Side-chain preferences of a minibinder against a DUF1488 protein

The target was a DUF1488 domain-containing protein from Gammaproteobacteria.

Target sequence: MNQSIIFPDIQDWDEENQSITFPAQQSGALIECVMSIEELSRLAGKEIKEGDQALVIFSELRFDIEELAEELIEEEEYDSSNRIQIKVL

Starting binder: QIKLKKGVTAEITVRLRPPPDGRTLVSVDIVFRDKNGNPVREVAFRKRVPEITDAKIEAYLDEDGNIWVLRTLTDLNGNPTTEFFRLLLPPGQ

Predicted structure:
């Protein structure tokens, strides 16, 4: 597997799962990354209650979140649905 | 093998930001414009790399709407590495 990871500047709010999804590209394939509103609140240090607010805060923290996603992809920490679930320490 | 869309030029902005871990964040914004200067496609992406001194980006839009990127990164020793790839986007993008 190639180690090169690229993040297109694209994201979506998933209302059903209360999370933000965004793609990563590795070796000619897209990887779906997921960050729950709870994990985003933990990273931001403040409560987040709705999707519009979550998207704003995600944009402010995006390259930190992408750094976490990159590490998880490199360690192959995929969930059972082949997605990367972003977690804050 | 790639048939480029005629009359389209790429306007590219590259930003290099050192993150706290000693790596460089390469941010690329691309606007493809027609002969009249109207944007016909816009994309952006980011990549974290070992520390570099320069990044040169070329971008191409093909007739099927695929975006191809030629990226040359120059490390601290002045050594270039070039990669050519298709930027993948989720459906509907």
């Amino acid at each position: 597997m190639n180690q090169s990871i690229i993040f297109p500047d694209i994201q979506d709010w998933d209302e059903e799962n209360q999370s933000i999804t965004f793609p990563a590209q590795q070796s000619g394939a897209l990887i779906e990354c997921v960050m729950s509103i709870e994990e985003l609140s933990r990273l931001a240090g403040k409560e987040i209650k709705e999707g519009d607010q979550a998207l704003v805060i995600f944009s402010e923290l995006r390259f930190d979140i992408e750094e976490l996603a990159e590490e998880l992809i490199e360690e192959e920490e995929y969930d059972s649905s082949n997605r990367i679930q972003i977690k804050v320490l | 093998q790639i048939k480029l869309k005629k009359g389209v030029t790429a306007e590219i902005t590259v930003r290099l930001r050192p993150p706290p871990d000693g790596r460089t964040l390469v941010s690329v914004d691309i606007v493809f414009r027609d002969k009249n200067g109207n944007p016909v496609r816009e994309v952006a992406f980011r990549k974290r790399v070992p520390e570099i001194t320069d990044a040169k980006i070329e971008a191409y839009l093909d007739e099927d709407g695929n975006i191809w990127v030629l990226r040359t990164l120059t490390d601290l020793n002045g050594n270039p590495t070039t990669e050519f790839f298709r930027l993948l986007l989720p459906p509907g993008q």

The structures and outcomes here were computed rather than measured, so read every effect on binding as a prediction.

1. The binder mutation Arg23Asn scored about level with the starting design, which remained the baseline. Arg23, on the binder's second strand, had formed a salt bridge with Glu70 on a target helix, while the shorter, neutral asparagine made no consistent contact. That ion pair apparently contributed little, as is common where water competes for the charges.

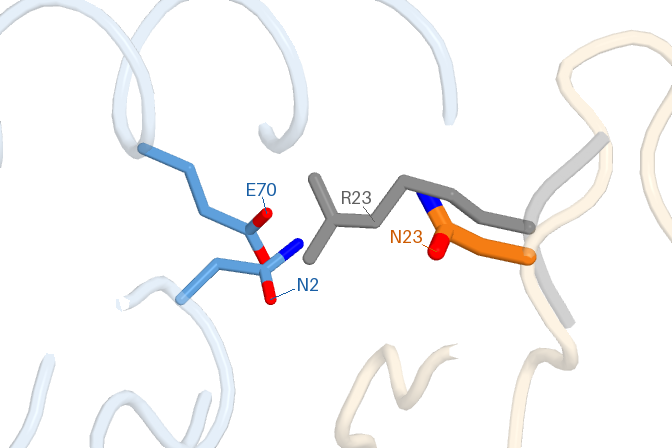
Arg23Asn near target Asn2 and Glu70, with the old side chain in gray, the new one in orange and target residues in blue. Only one of the repeated predictions is pictured each time, with dashes for its possible hydrogen bonds; the discussion ignores those that don't recur across predictions.

2. Leu88Ile and Leu89Phe, made together in the binder's C-terminal loop, underperformed the baseline in silico and were dropped. Like the leucine, Ile88 lay against target Gln25, Gly28, Ala29 and Leu30, with a backbone hydrogen bond to Gln25. Either residue at position 89 only grazed target Pro8, Ile10 and Leu30. Elsewhere, binder Lys47 moved its hydrogen bond from target Ser4 to the backbone of Gln3. Such similar contacts did not explain the decline, and neither mutation could be singled out.

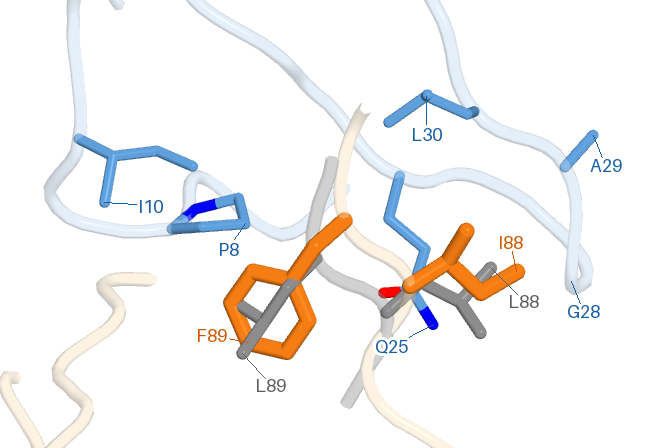
Leu88Ile and Leu89Phe with target Pro8, Ile10, Gln25, Gly28, Ala29 and Leu30.

3. Leu88Ser was predicted to weaken binding greatly and was not kept. The variant could not be placed reliably on the target, so the serine's contacts were unknown. Leucine had covered the target patch formed by Gln25, Gly28, Ala29 and Leu30. A small polar side chain cannot bury that surface in the same way, which suggested that Leu88 served as a hydrophobic anchor.

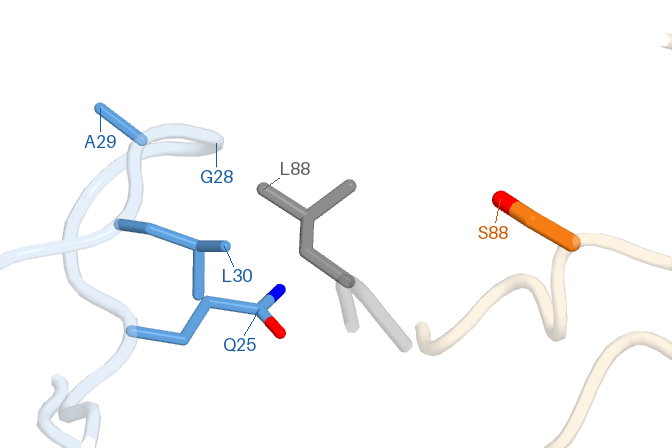
Leu88Ser, superimposed on the baseline's pose, beside target Gln25, Gly28, Ala29 and Leu30.

4. With Arg86Gln, on the binder's sixth strand, the modelled interaction got stronger, and this variant became the baseline. Both residues hydrogen-bonded to target Gln25 through their own backbone, so the contacts offered no explanation. Removing a long, positively charged side chain may have helped indirectly.

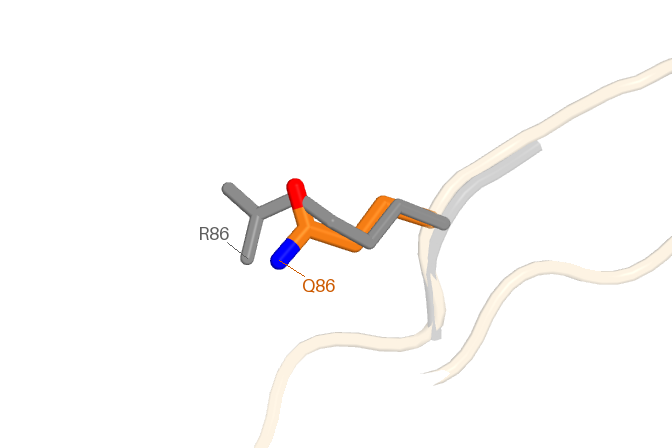
Arg86Gln, with no target residue near enough to be drawn.

5. Pairing Ala44Ser with Glu58Asp left predicted binding essentially unchanged, and neither was carried forward. On the binder's third strand, Ser44 preserved alanine's contact with target Asp9, including a hydrogen bond between the two backbones that needs no particular side chain. Position 58, on the fourth strand, had no lasting contact with the target in either form. In the binder's C-terminal loop, Leu89 picked up target Pro8 while Pro90 let go of target Leu30.

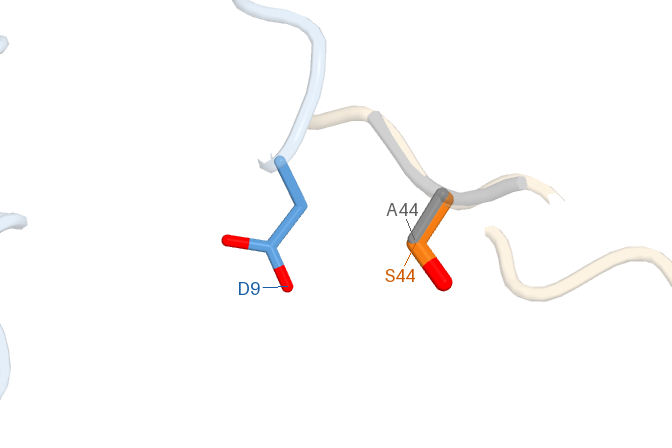
Ala44Ser next to target Asp9.

6. The variant carrying Phe45Gln and Arg48Lys, both on the third strand, scored far below the baseline and was discarded. Its binding mode was too uncertain to interpret. In the baseline, Phe45 had rested on target Ile6, while Arg48 had lain against target Glu67 and hydrogen-bonded to the backbone of target Phe63. Glutamine gives up the aromatic surface, and lysine keeps the charge but lacks arginine's broad hydrogen-bonding group. Either loss, or both, could have been responsible.

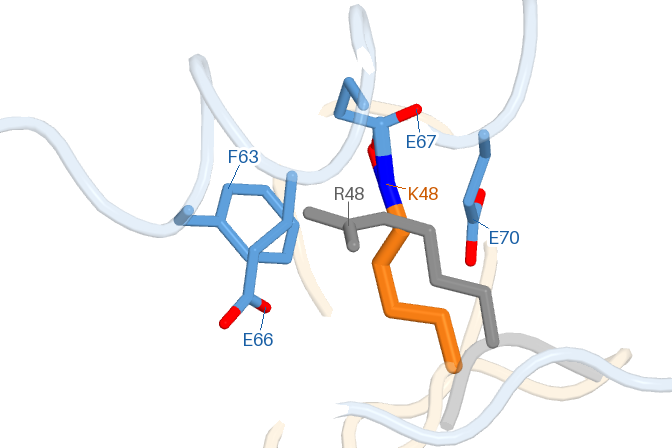
Arg48Lys with target Phe63, Glu66, Glu67 and Glu70.

7. The Leu88Phe variant was expected to be a weaker binder than the baseline, so leucine stayed. Phenylalanine retained the backbone hydrogen bond to target Gln25 and still met Gln25, Gly28 and Leu30, but it lost Ala29. Binder Leu89 gained contact with target Pro8. Taken with the serine result, this suggested that the site rewarded shape as well as hydrophobicity, with a flat ring fitting less well than leucine's branched tip.

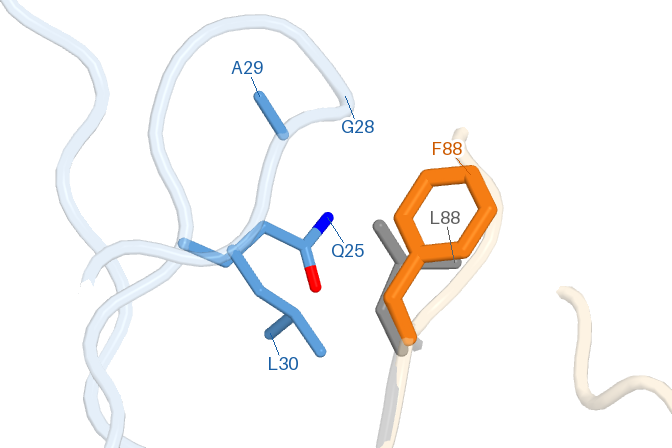
Leu88Phe against target Gln25, Gly28, Ala29 and Leu30.

8. Leu89Asn plus Pro90Thr underperformed in silico, and the baseline stood. Leu89 had leaned on target Ile10, whereas asparagine only brushed target Leu30. Threonine kept proline's contact with target Pro23 but exchanged Leu30 for Pro8, and binder Arg48 gained a salt bridge to target Glu70. Making this loop more polar, or removing proline's conformational restraint, plausibly suited these nonpolar target residues poorly, although the two effects were not separated.

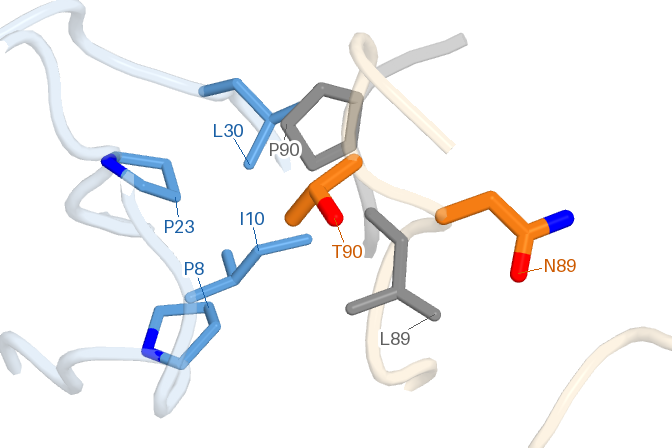
Leu89Asn and Pro90Thr among target Pro8, Ile10, Pro23 and Leu30.

9. When Ala44Asp and Arg46Tyr were combined, the modelled interaction got much weaker, and both were rejected. The third strand kept its backbone hydrogen bonds to target Phe7 and Asp9, but the charge pattern changed. Arg46 had formed salt bridges with target Asp9 and Glu66. Tyrosine hydrogen-bonded to Asp9 and touched target Arg62 and Phe63, yet could not replace those ion pairs, while Asp44 put a negative charge beside Asp9. Both mutations probably worsened the electrostatic match, in unknown proportions.

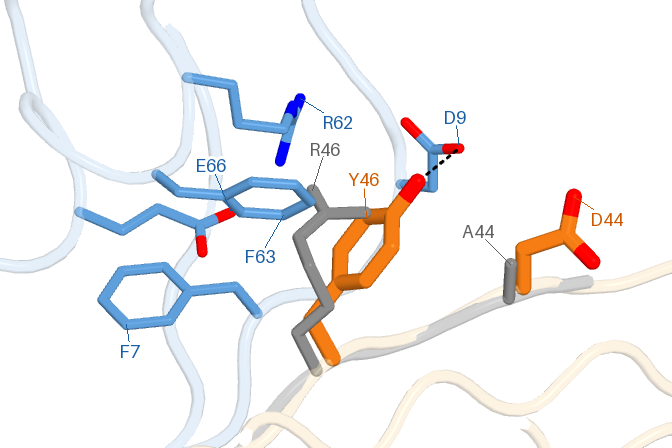
Ala44Asp and Arg46Tyr with target Phe7, Asp9, Arg62, Phe63 and Glu66.

10. Gln86Glu made no appreciable difference to predicted binding, and glutamine was retained. The backbone hydrogen bond to target Gln25 persisted once again. Since neutral and acidic side chains did equally well here, the earlier gain more likely came from losing arginine than from anything specific to glutamine's amide.

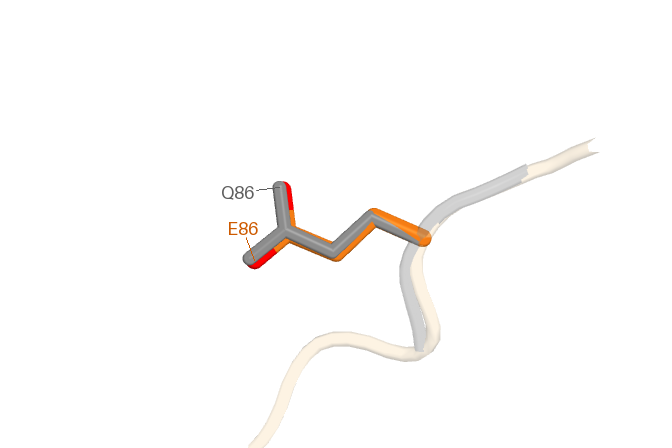
Gln86Glu, with no target residue within drawing range.

11. Lys47Met, on the third strand, outperformed the baseline in silico and was carried forward with Arg86Gln. Lysine had hydrogen-bonded to the backbone of target Gln3 and touched Ile6, and methionine kept only the Ile6 contact. A flexible, uncharged side chain may have been a better neighbour for that isoleucine. Binder Arg48 also rearranged, trading its hydrogen bond to the target's Phe63 backbone for salt bridges with Glu67 and Glu70, so some of the benefit could have been indirect. The gain came despite binder Pro90 losing contact with target Leu30.

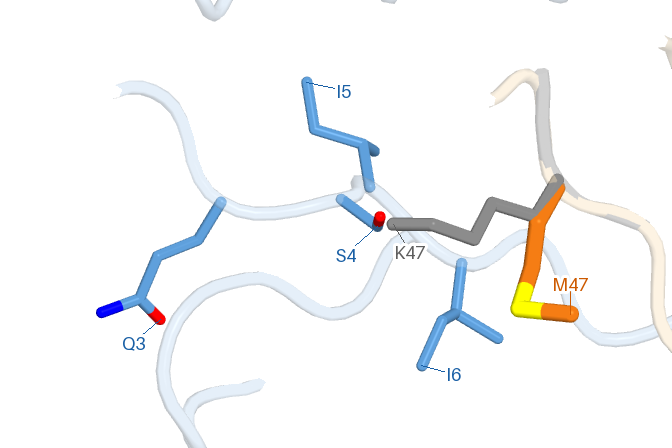
Lys47Met alongside target Gln3, Ser4, Ile5 and Ile6.

12. Arg23Lys scored on a par with the new baseline and was not adopted. Lysine maintained the salt bridge to target Glu70, as might be expected of another long, basic side chain. Because asparagine had lost that bridge without a clear penalty, the position seemed fairly tolerant.

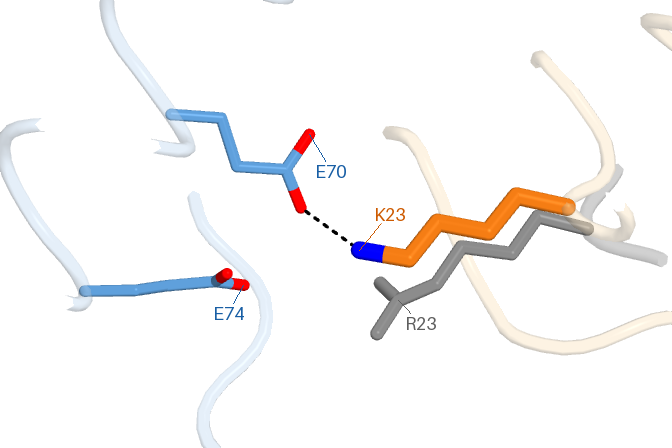
Arg23Lys near target Glu70 and Glu74.

13. The modelled interaction held about steady with Arg71Leu, on the binder's fifth strand, so arginine stayed. It had donated a hydrogen bond to target Ser4, whereas leucine cannot make such a side-chain bond and found no regular partner. This polar contact near the target's N-terminus appeared dispensable.

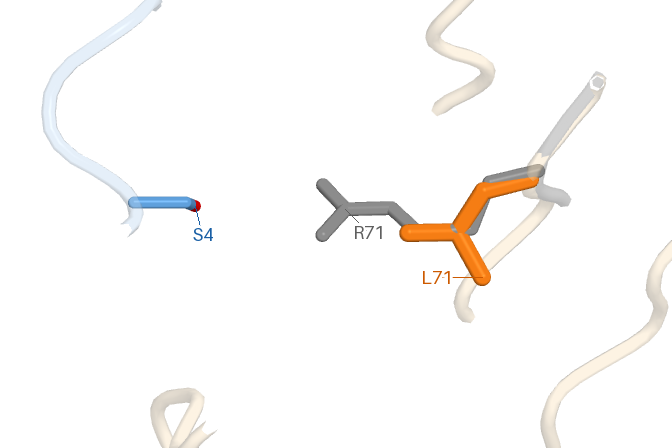
Arg71Leu beside target Ser4.

14. Arg46Leu was predicted to weaken binding sharply and was set aside. Leucine kept the backbone pairing with target Phe7 and touched Phe63, but the salt bridges to target Asp9 and Glu66 disappeared. Binder Leu89 also lost its contact with target Ile10. Arginine had sat close to the like-charged target Arg62, yet relieving that repulsion evidently did not compensate. This single mutation isolated the importance of Arg46, most likely as a link between the two acidic residues.

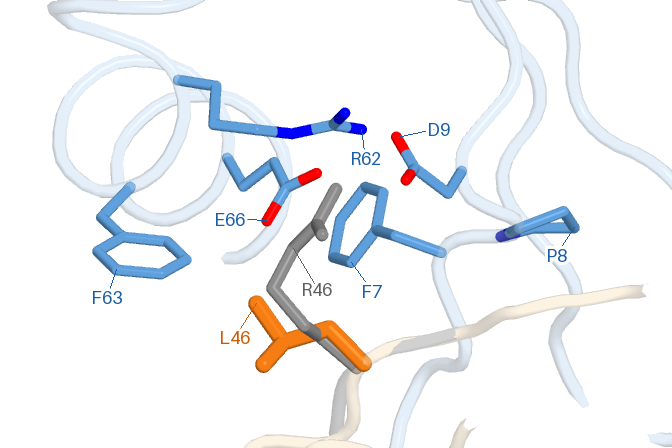
Arg46Leu surrounded by target Phe7, Pro8, Asp9, Arg62, Phe63 and Glu66.

15. Leu87Ile performed much like the baseline in silico and was not taken up. Both isomers made only glancing contact with target Ile6 and Gln25, so moving the branch point probably disturbed little. Further along the binder's loop, Pro90 took over from Leu89 in contacting target Ile10.

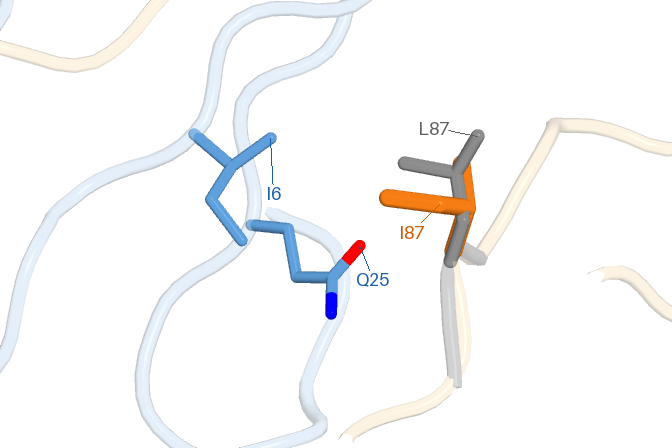
Leu87Ile with target Ile6 and Gln25.

16. With Gln93Ile at its C-terminus, the binder was expected to bind about as well as before, and the baseline was unchanged. Either side chain lay against target Ile10. Extra hydrophobicity brought no evident benefit, perhaps because a chain end is usually too mobile to bury much surface.

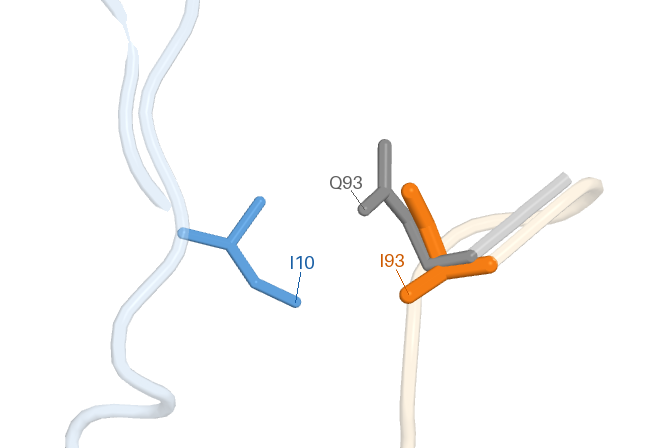
Gln93Ile next to target Ile10.

17. Pro19Ala together with Asp21Lys scored above the baseline, and both were kept. Asp21, in a binder loop, had placed a negative charge near target Glu67, whereas lysine formed a salt bridge with target Glu71. On the first strand, Pro19 had made no consistent contact, and alanine only skimmed Glu67. Nearby, binder Pro20 settled against Glu67 and binder Arg23 gained a salt bridge to it. Binder Arg48 recovered its hydrogen bond to the target's Phe63 backbone but lost its bridge to Glu70, and binder Ala44 lost its packing against target Asp9. Reversing a charge beside an acidic helix was a plausible cause of the gain, but neither mutation was tested alone.

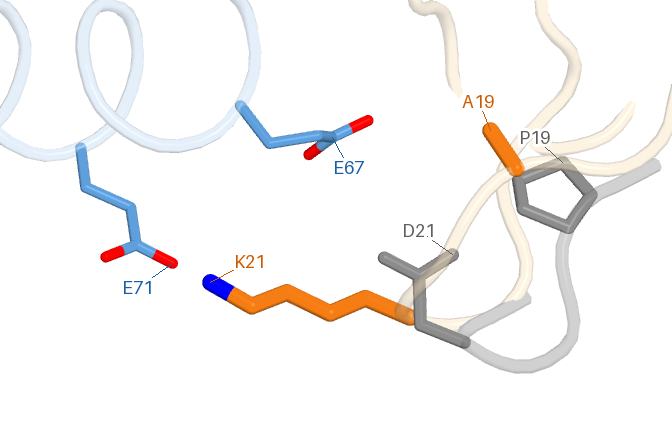
Pro19Ala and Asp21Lys with target Glu67 and Glu71.

The best design overall was variant 17, which combined Pro19Ala, Asp21Lys, Lys47Met and Arg86Gln. It was expected to be a far stronger binder than the starting design, and its interface was modelled with confidence.

Final binder: QIKLKKGVTAEITVRLRPAPKGRTLVSVDIVFRDKNGNPVREVAFRMRVPEITDAKIEAYLDEDGNIWVLRTLTDLNGNPTTEFFQLLLPPGQ

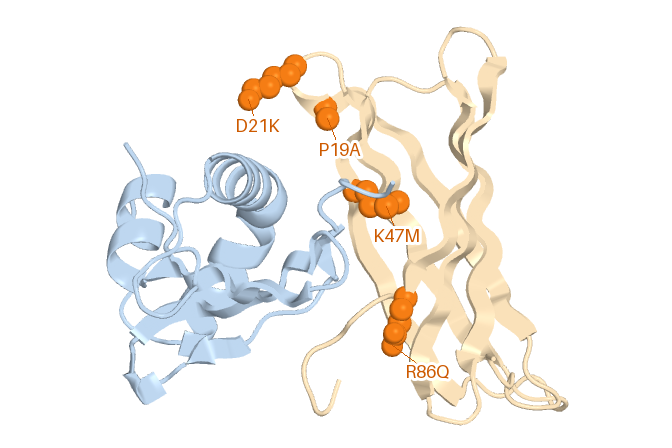
The whole final complex, with the target in pale blue, the binder in pale orange and side chains that differ from the start as orange spheres.

The predictions favored a binder whose third strand paired its backbone with target Phe7 and Asp9 through positions 46 and 44. Arginine was strongly preferred over leucine at 46, where it reached target Asp9 and Glu66, and small neutral residues suited 44. Around target Ile6, the best design presented the nonpolar Phe45, Met47 and Phe85. A second anchor, Leu88, covered target Gln25 and Gly28 to Leu30, followed in the binder by Leu89 and Pro90, which did better than a polar pair. Facing the acidic helix bearing target Glu66, Glu67, Glu70 and Glu71, the favored surface was basic, with Lys21, Arg23 and Arg48, although Arg23 was replaceable when tested.

The models argued against serine or phenylalanine at binder position 88 and against losing Arg46. On the weaker evidence of paired mutations, they also disfavored acidic residues at 21 and 44, and replacing Phe45 and Arg48 together. Positive charge was not a general advantage, since methionine beat lysine at 47 and glutamine beat arginine at 86, so it appeared most useful where a target carboxylate was within reach. The substitutions tried at binder positions 58, 71, 87 and 93 made little predicted difference.